Scientist: The target is the toxin MazF from Yersiniaceae: MIEYVPDAGDVVWLRTANGHQVVLVISAQAYNRRVGRMLCCPVTVDLKGYPFEVPLGGDPASAALADQLTSLDWRPRDAQLRGRAEPPALNAVRKLAHVLIG

The starting binder is an antibody Fv: VH: EVQLVESGGGLVQPGGSLRLSCAASGFSIRDRYTHWVRQAPGKGLEWVGAIYASRGVKNYADSVKGRFTISADTSKNTAYLQMNSLRAEDTAVYYCARALDSLFYPTPDYWGQGTLVTVSS VL: DIQMTQSPSSLSASVGDRVTITCRASQVADIDIAWYQQKPGKAPKLLIYAASNLQSGVPSRFSGSGSGTDFTLTISSLQPEDFATYYCQQELLIPLTFGQGTKVEIK

Backbone model:
Amino acid sequence: MIEYVPDAGDVVWLRTANGHQVVLVISAQAYNRRVGRMLCCPVTVDLKGYPFEVPLGGDPASAALADQLTSLDWRPRDAQLRGRAEPPALNAVRKLAHVLIG
Amino acid sequence: EVQLVESGGGLVQPGGSLRLSCAASGFSIRDRYTHWVRQAPGKGLEWVGAIYASRGVKNYADSVKGRFTISADTSKNTAYLQMNSLRAEDTAVYYCARALDSLFYPTPDYWGQGTLVTVSS
Amino acid sequence: DIQMTQSPSSLSASVGDRVTITCRASQVADIDIAWYQQKPGKAPKLLIYAASNLQSGVPSRFSGSGSGTDFTLTISSLQPEDFATYYCQQELLIPLTFGQGTKVEIK
């Protein structure tokens, strides 16, 4: 039985009571597997031109919110792979997060 | 210009095996789901399974789990459905379809024309 | 698993009629619903995704609405080429599941 384990760059849907939450995975697969958590940023379609919005594309157009980095348990939320960010977008999110953390 | 072409269908006896191919053109199958959906004669649509090729993520309907295997060869831009231990109830037209969005929606948007699999003695 | 129940199973309508097909999900499916048209001997054709987004190339007489568990496909003015079977499909949860279909016949 092969279990899905989120990897950096995956766009993942997490189950909620009323549907799903979409996140971009930032932390590496080895960490995510071992710990059962992942560092991730929310993905939004409510684009406001905010400096920490990193475009991901898609239809509707979407962006990762690089300043809203969080840690989530991905197993209980039934994480499902839905897509992958292009490498430049993932790198942009990483750079913005680094700027904020110092 | 987006096109999917299924092949490999035919007549097979119960307990037999068949391998279906889904040749894609006009897009890459690498970073999006490829679905298999079947339709028994005169019946509705039943999702069989899907693969996200670049990540090797595979999902199957319970009705085929353990008997069917989905795979992909990104160098040939082709997905495959290996069907083993076939039963009469597997008789159907088998479609492959691509996911609408490589990032967000796995919705089957472009479908092939299907290939008929008949499982009969 | 999420079961999709379509209503009605079949209907007869005249050219120009407004046609409404409903689909109920057995549990909350948010807006993760698609609608397909299938003509005899042909592959399904995507009409609507994400409950209300019209697929490119689909006539504007088709529209979708709903969220949560109750979803509707509407054809505002039925045309002769709209004679077909229509399916809803959820994609919130794996496995993807389809409604049983609604056959639209022209009187």
């Amino acid at each position: 039985m092969i279990e899905y384990v989120p990897d950096a760059g995956d766009v993942v849907w997490l189950r909620t009571a009323n549907g799903h939450q979409v996140v971009l995975v930032i932390s590496a697969q080895a960490y995510n597997r071992r710990v059962g958590r992942m560092l991730c940023c929310p993905v939004t379609v409510d684009l406001k031109g905010y400096p920490f919005e990193v475009p991901l594309g898609g239809d509707p157009a979407s962006a990762a919110l690089a300043d809203q980095l969080t840690s989530l348990d991905w197993r209980p939320r039934d994480a499902q792979l839905r897509g992958r960010a292009e490498p430049p977008a993932l790198n942009a999110v990483r750079k913005l997060a680094h700027v904020l953390i110092g | 210009e987006v096109q999917l072409v299924e092949s490999g269908g035919g007549l097979v006896q119960p307990g037999g095996s068949l391998r279906l191919s889904c040749a894609a053109s006009g897009f890459s199958i690498r970073d999006r789901y490829t679905h298999w959906v079947r339709q028994a004669p005169g019946k509705g649509l039943e999702w069989v399974g899907a693969i996200y090729a670049s990540r090797g993520v595979k999902n199957y309907a319970d009705s085929v789990k353990g008997r069917f295997t989905i795979s992909a060869d990104t160098s040939k831009n082709t997905a495959y459905l290996q069907m083993n231990s076939l039963r009469a109830e597997d008789t159907a037209v088998y479609y492959c379809a691509r996911a609408l969005d490589s990032l967000f929606y796995p919705t089957p948007d472009y479908w092939g024309q299907g290939t008929l699999v008949t499982v009969s003695s | 698993d999420i079961q999709m129940t379509q209503s009605p199973s079949s209907l007869s309508a005249s050219v120009g009629d407004r046609v409404t097909i409903t689909c109920r999900a057995s549990q909350v499916a948010d807006i993760d619903i698609a609608w397909y048209q299938q003509k005899p001997g042909k592959a399904p054709k995507l009409l609507i995704y994400a409950a209300s987004n019209l697929q490119s190339g689909v006539p504007s007489r088709f529209s979708g609405s709903g969220s949560g568990t109750d979803f509707t496909l509407t054809i505002s003015s039925l045309q002769p080429e709209d004679f077909a079977t229509y399916y809803c499909q959820q994609e919130l949860l794996i496995p993807l599941t389809f409604g049983q279909g609604t056959k639209v016949e022209i009187k």

Where does it sit?

Colleague: Across strands carrying V11, W13, V22 and Q80 to R84, plus neighbouring loops. Target residues have no prefix, H: and L: mark the heavy and light chains, and numbering is sequential along each. All structures and binding effects here are computed, not measured.

Scientist: Is L:I94F a neutral change for predicted binding?

Colleague: No, it's predicted to be beneficial. This CDR-L3 isoleucine only grazes Q80, whereas the phenylalanine hydrogen-bonds to it through its backbone. H:S102 also gains a backbone bond with R84, so the ring may help by reseating the loops. This becomes the current lead.

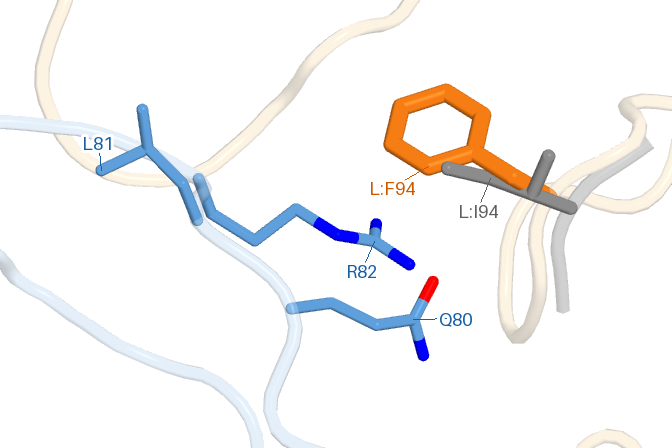
L:I94F near Q80, L81 and R82, with the old side chain gray, the new one orange and target residues blue. Here and below, any dashes link polar atoms that lie close in one sampled model; a bond that most other predictions lack is treated as absent in the text.

Scientist: Before I order H:Y52G+H:L103T, does it hurt binding?

Colleague: Yes, predicted binding suffers badly. H:Y52 in CDR-H2 lies against L81, G83 and R84, and H:L103 in CDR-H3 against V11 and L56. Shrinking both probably removes too much nonpolar surface, though there is no reliable placement to inspect.

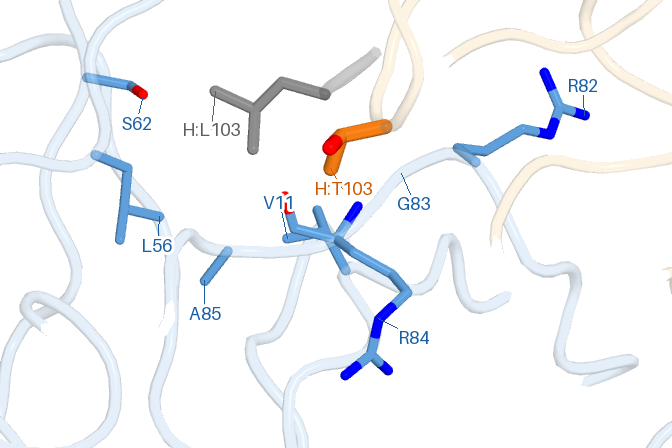
H:L103T near V11 and L56, with the variant laid onto the earlier pose.

Scientist: Say we engineer in L:D30I+L:E91D. Gain, loss or no real change?

Colleague: A large predicted loss. In CDR-L1, L:I30 keeps G19 and adds N18, while the shorter L:D91 in CDR-L3 retains the backbone bond to R82. Their neighbours L:V28 and L:L92 lose N18 and G19 respectively, but that hardly explains such a drop.

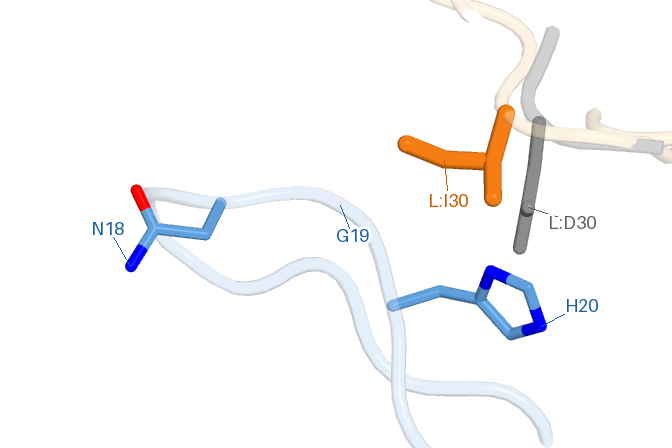
L:D30I beside N18, G19 and H20.

Scientist: Does H:Y52L+H:L103W bind less or more avidly than the current lead?

Colleague: Far less avidly, by prediction. Leucine keeps only L81 of the tyrosine's partners. Tryptophan trades L56 for G58, S62, R82 and G83, but the pose shifts, pulling H:R55 off V5 and H:V57 off Y4. The new contacts seem poor compensation.

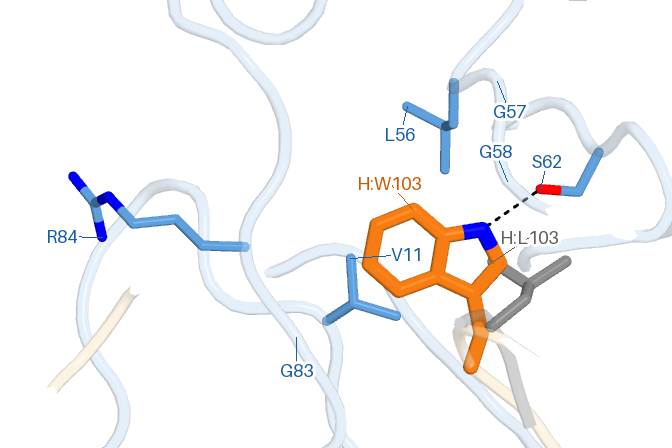
H:L103W near V11, G58 and S62, with the old binder laid onto the new pose.

Scientist: In the model, does H:Y33V+H:F104L tighten or loosen the complex?

Colleague: It loosens the modelled complex greatly. H:Y33 in CDR-H1 bonds to the L81 backbone and packs against L81 and R82; valine merely brushes R82. H:F104 covers V11, V22, V43 and S62, whereas leucine reaches only V45. Either lost ring could be responsible.

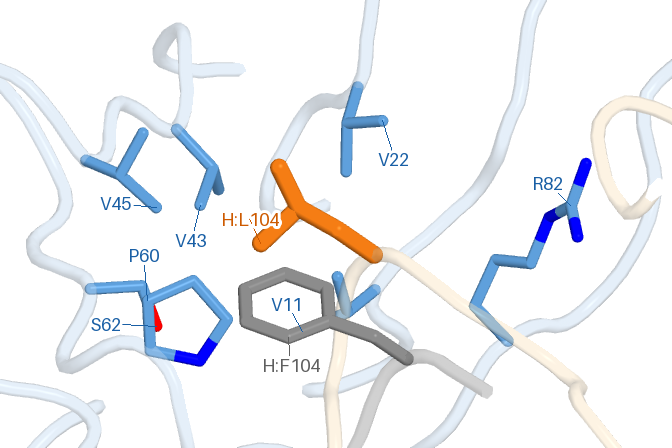
H:F104L among V11, V22, V43 and V45.

Scientist: Is H:Y52E+L:D32Q neutral?

Colleague: No, it's predicted to be detrimental. Glutamate touches L81 but leaves G83 and R84, despite its complementary charge. In CDR-L1, glutamine gives up the aspartate's W13 contact and H20 hydrogen bond, finding no stable partner.

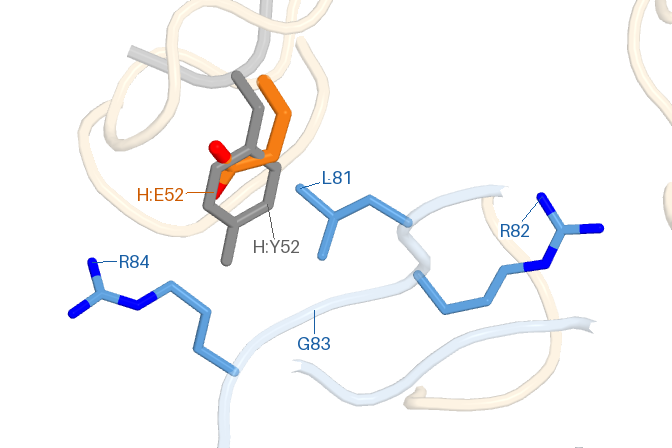
H:Y52E beside L81, G83 and R84.

Scientist: Would H:V57Y hurt binding?

Colleague: Yes, predicted binding suffers. Valine and tyrosine at this CDR-H2 position both rest on Y4 and L81, so the contacts don't show why. Perhaps the space suits a compact side chain.

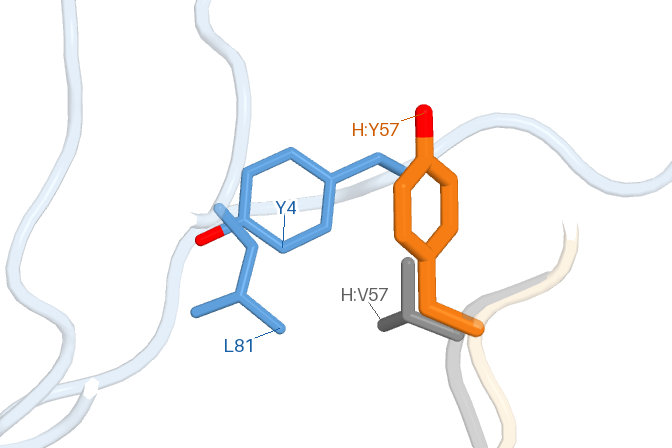
H:V57Y against Y4 and L81.

Scientist: And L:D30F+L:E91K: gain, loss or no real change?

Colleague: A large loss in predicted affinity. Position L:30 moves from G19 to H20, and L:Q27 loses its bond to R15. Lysine keeps the backbone bond to R82, but may put an unwelcome positive charge near that arginine.

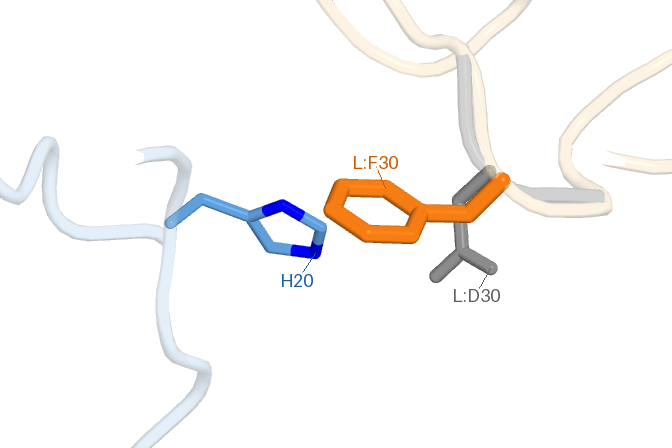
L:D30F beside H20, with the old binder laid onto the new pose.

Scientist: Does H:Y52K+H:F104V bind less or more avidly?

Colleague: Much less avidly in the prediction, with no trustworthy pose. It removes the rings covering L81 to R84 and the valine patch. Lysine might also repel R84, and valine is probably too short to replace phenylalanine.

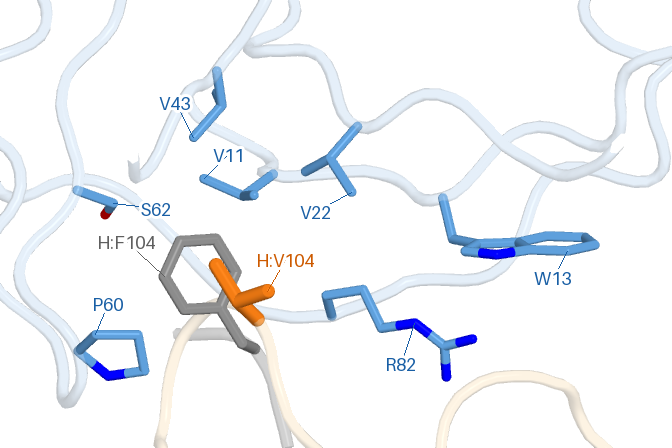
H:F104V near V11, V22 and V43.

Scientist: Does H:L103Y+L:N53R tighten or loosen the complex?

Colleague: It tightens the modelled complex and becomes the current lead. Tyrosine keeps V11 and L56, adds G83 and R84, and hydrogen-bonds to the backbones of L56 and R84; its own backbone bonds to W13. Position L:53 in CDR-L2 has no lasting contact before or after, so tyrosine is the likelier contributor, though it isn't tested alone.

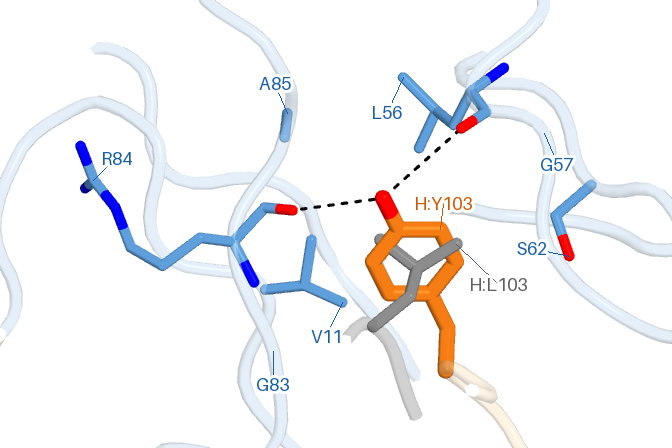
H:L103Y among V11, L56, G83 and R84.

Scientist: Is H:Y33F+H:Y103F a neutral change?

Colleague: No, it's predicted to be strongly detrimental. Both rings lose their hydroxyls. H:F33 keeps its packing but not the bond to L81. H:F103 loses its hydrogen bonds and leaves V11, G83 and R84, lying along L56 to G58 instead. That suggests the hydroxyl holds this ring in place.

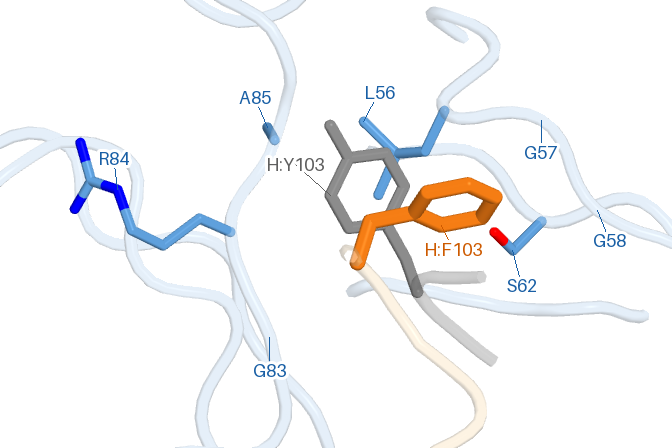
H:Y103F near L56, G57 and G58, with the old binder laid onto the new pose.

Scientist: Before I order H:V57Y+H:P106L, does it hurt?

Colleague: Yes, predicted binding suffers heavily. H:Y57 again finds just Y4 and L81. In CDR-H3, leucine touches R82 where proline touched W13, and H:Y103 loses its W13 bond and R84 packing. Proline may brace the loop, but H:V57Y was already unfavorable alone.

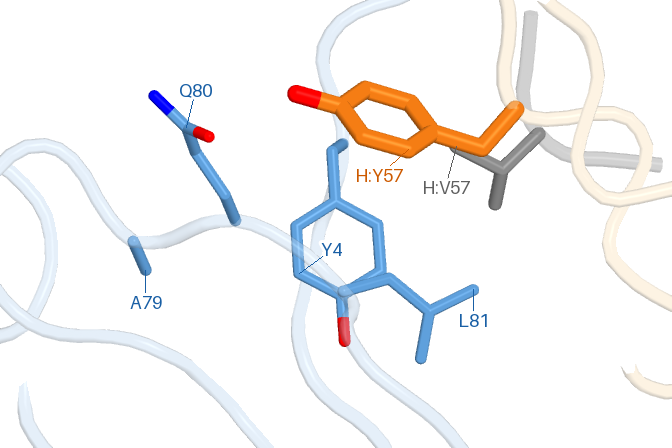
H:V57Y beside Y4 and L81.

Scientist: Say we introduce H:D101P+L:D32Y. Gain, loss or no real change?

Colleague: A predicted gain, making this the current lead. The CDR-H3 aspartate skims G58 and D59; proline forms a backbone bond with D59, removes a negative charge near it and may stiffen the loop. L:Y32 gives up W13 but keeps the H20 hydrogen bond and now packs against that histidine. Either mutation, or both, could be helping.

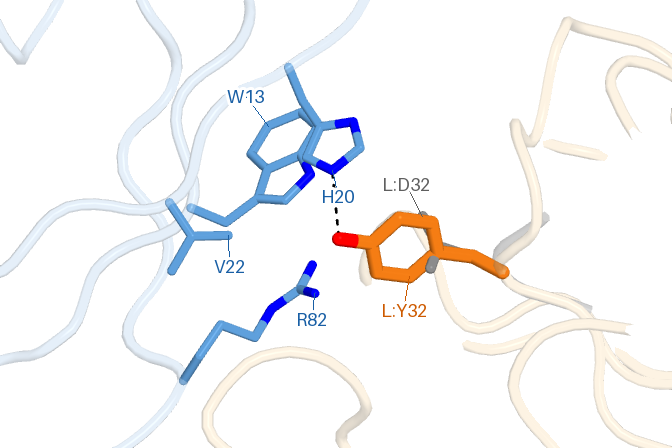
L:D32Y near W13 and H20.

Scientist: Does H:S54E+L:L93R bind less or more avidly?

Colleague: About equally avidly, as predicted, so the current lead stays. In CDR-H2, glutamate turns serine's glancing contact with R84 into a salt bridge, while in CDR-L3 arginine rests on W13 as leucine does. The cost of shedding water may offset the bridge, or the mutations may cancel.

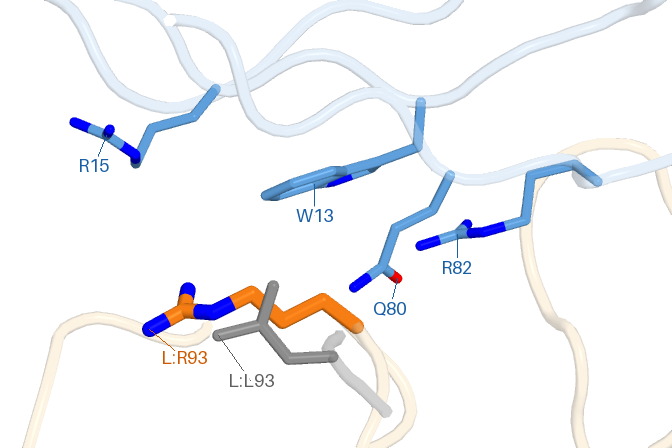
L:L93R near W13 and R15.

Scientist: Does H:Y33F alone tighten or loosen the complex?

Colleague: Neither; modelled binding is essentially unchanged, and we keep tyrosine. Phenylalanine loses the L81 hydrogen bond but still packs there and adds R82. This hydroxyl looks dispensable, which points to H:Y103F as the main cause of the earlier paired loss.

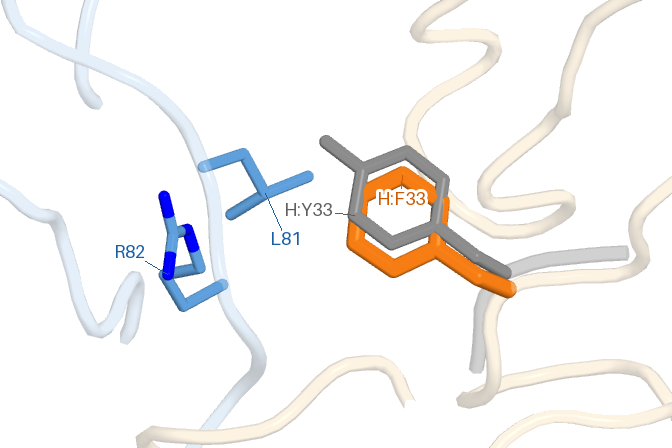
H:Y33F against L81 and R82.

Scientist: Is H:Y103W neutral?

Colleague: No, it's predicted to be detrimental. Tryptophan keeps most of the packing, but swaps tyrosine's bonds to the L56 and R84 backbones for a bond to G57. Bridging those stretches seems to matter more than bulk.

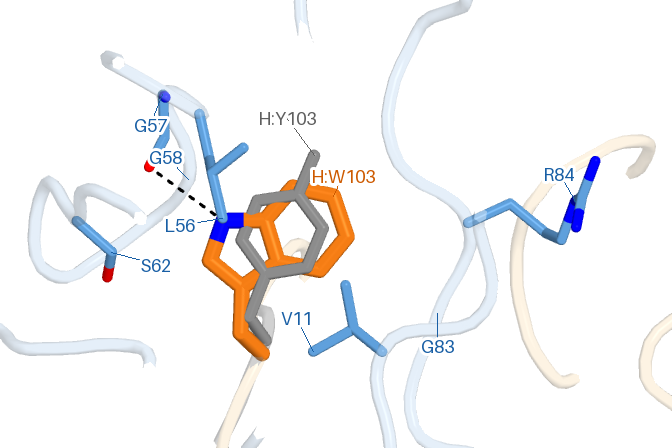
H:Y103W among L56, G57 and R84.

Scientist: Which design comes out best overall?

Colleague: The one carrying H:D101P+H:L103Y+L:D32Y+L:N53R+L:I94F, predicted to bind far better than the start, with a confidently modelled interface: VH: EVQLVESGGGLVQPGGSLRLSCAASGFSIRDRYTHWVRQAPGKGLEWVGAIYASRGVKNYADSVKGRFTISADTSKNTAYLQMNSLRAEDTAVYYCARALPSYFYPTPDYWGQGTLVTVSS VL: DIQMTQSPSSLSASVGDRVTITCRASQVADIYIAWYQQKPGKAPKLLIYAASRLQSGVPSRFSGSGSGTDFTLTISSLQPEDFATYYCQQELLFPLTFGQGTKVEIK

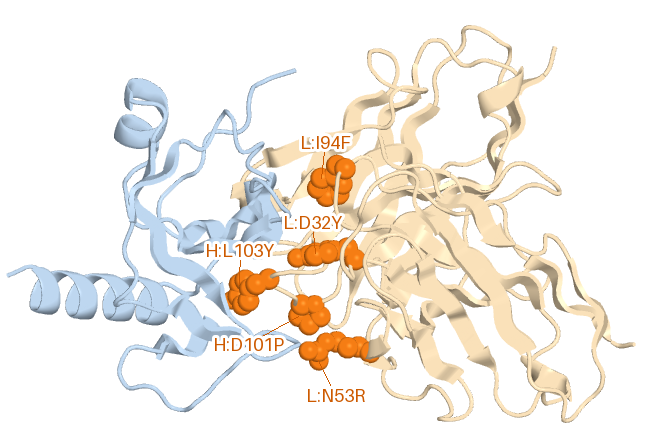
The final complex, with the target pale blue, the binder pale orange and the changed side chains as orange spheres.

Scientist: So what does this target want?

Colleague: The predictions favor aromatic rings on its strands, with hydrogen bonds to its exposed backbone. Tyrosine suits H:103, linking L56 to R84. Keep H:F104 on V22, V43 and V45, H:Y52 along L81 to R84, and tyrosine or phenylalanine at H:33. H:R55 pairs with D10 from the start, though it is never varied.

Around that core, they favor compact H:V57, prolines at H:101 and H:106, and L:Y32 against H20. L:F94 and L:R53 stay too, although the former has no steady contact in the final model and the latter, now touching P60, is never isolated.

Avoid tyrosine at H:57 and phenylalanine or tryptophan at H:103. Be wary of non-aromatic residues at H:33, H:52 and H:104, and of changing L:D30 with L:E91, remembering that those predicted losses all come from paired mutations.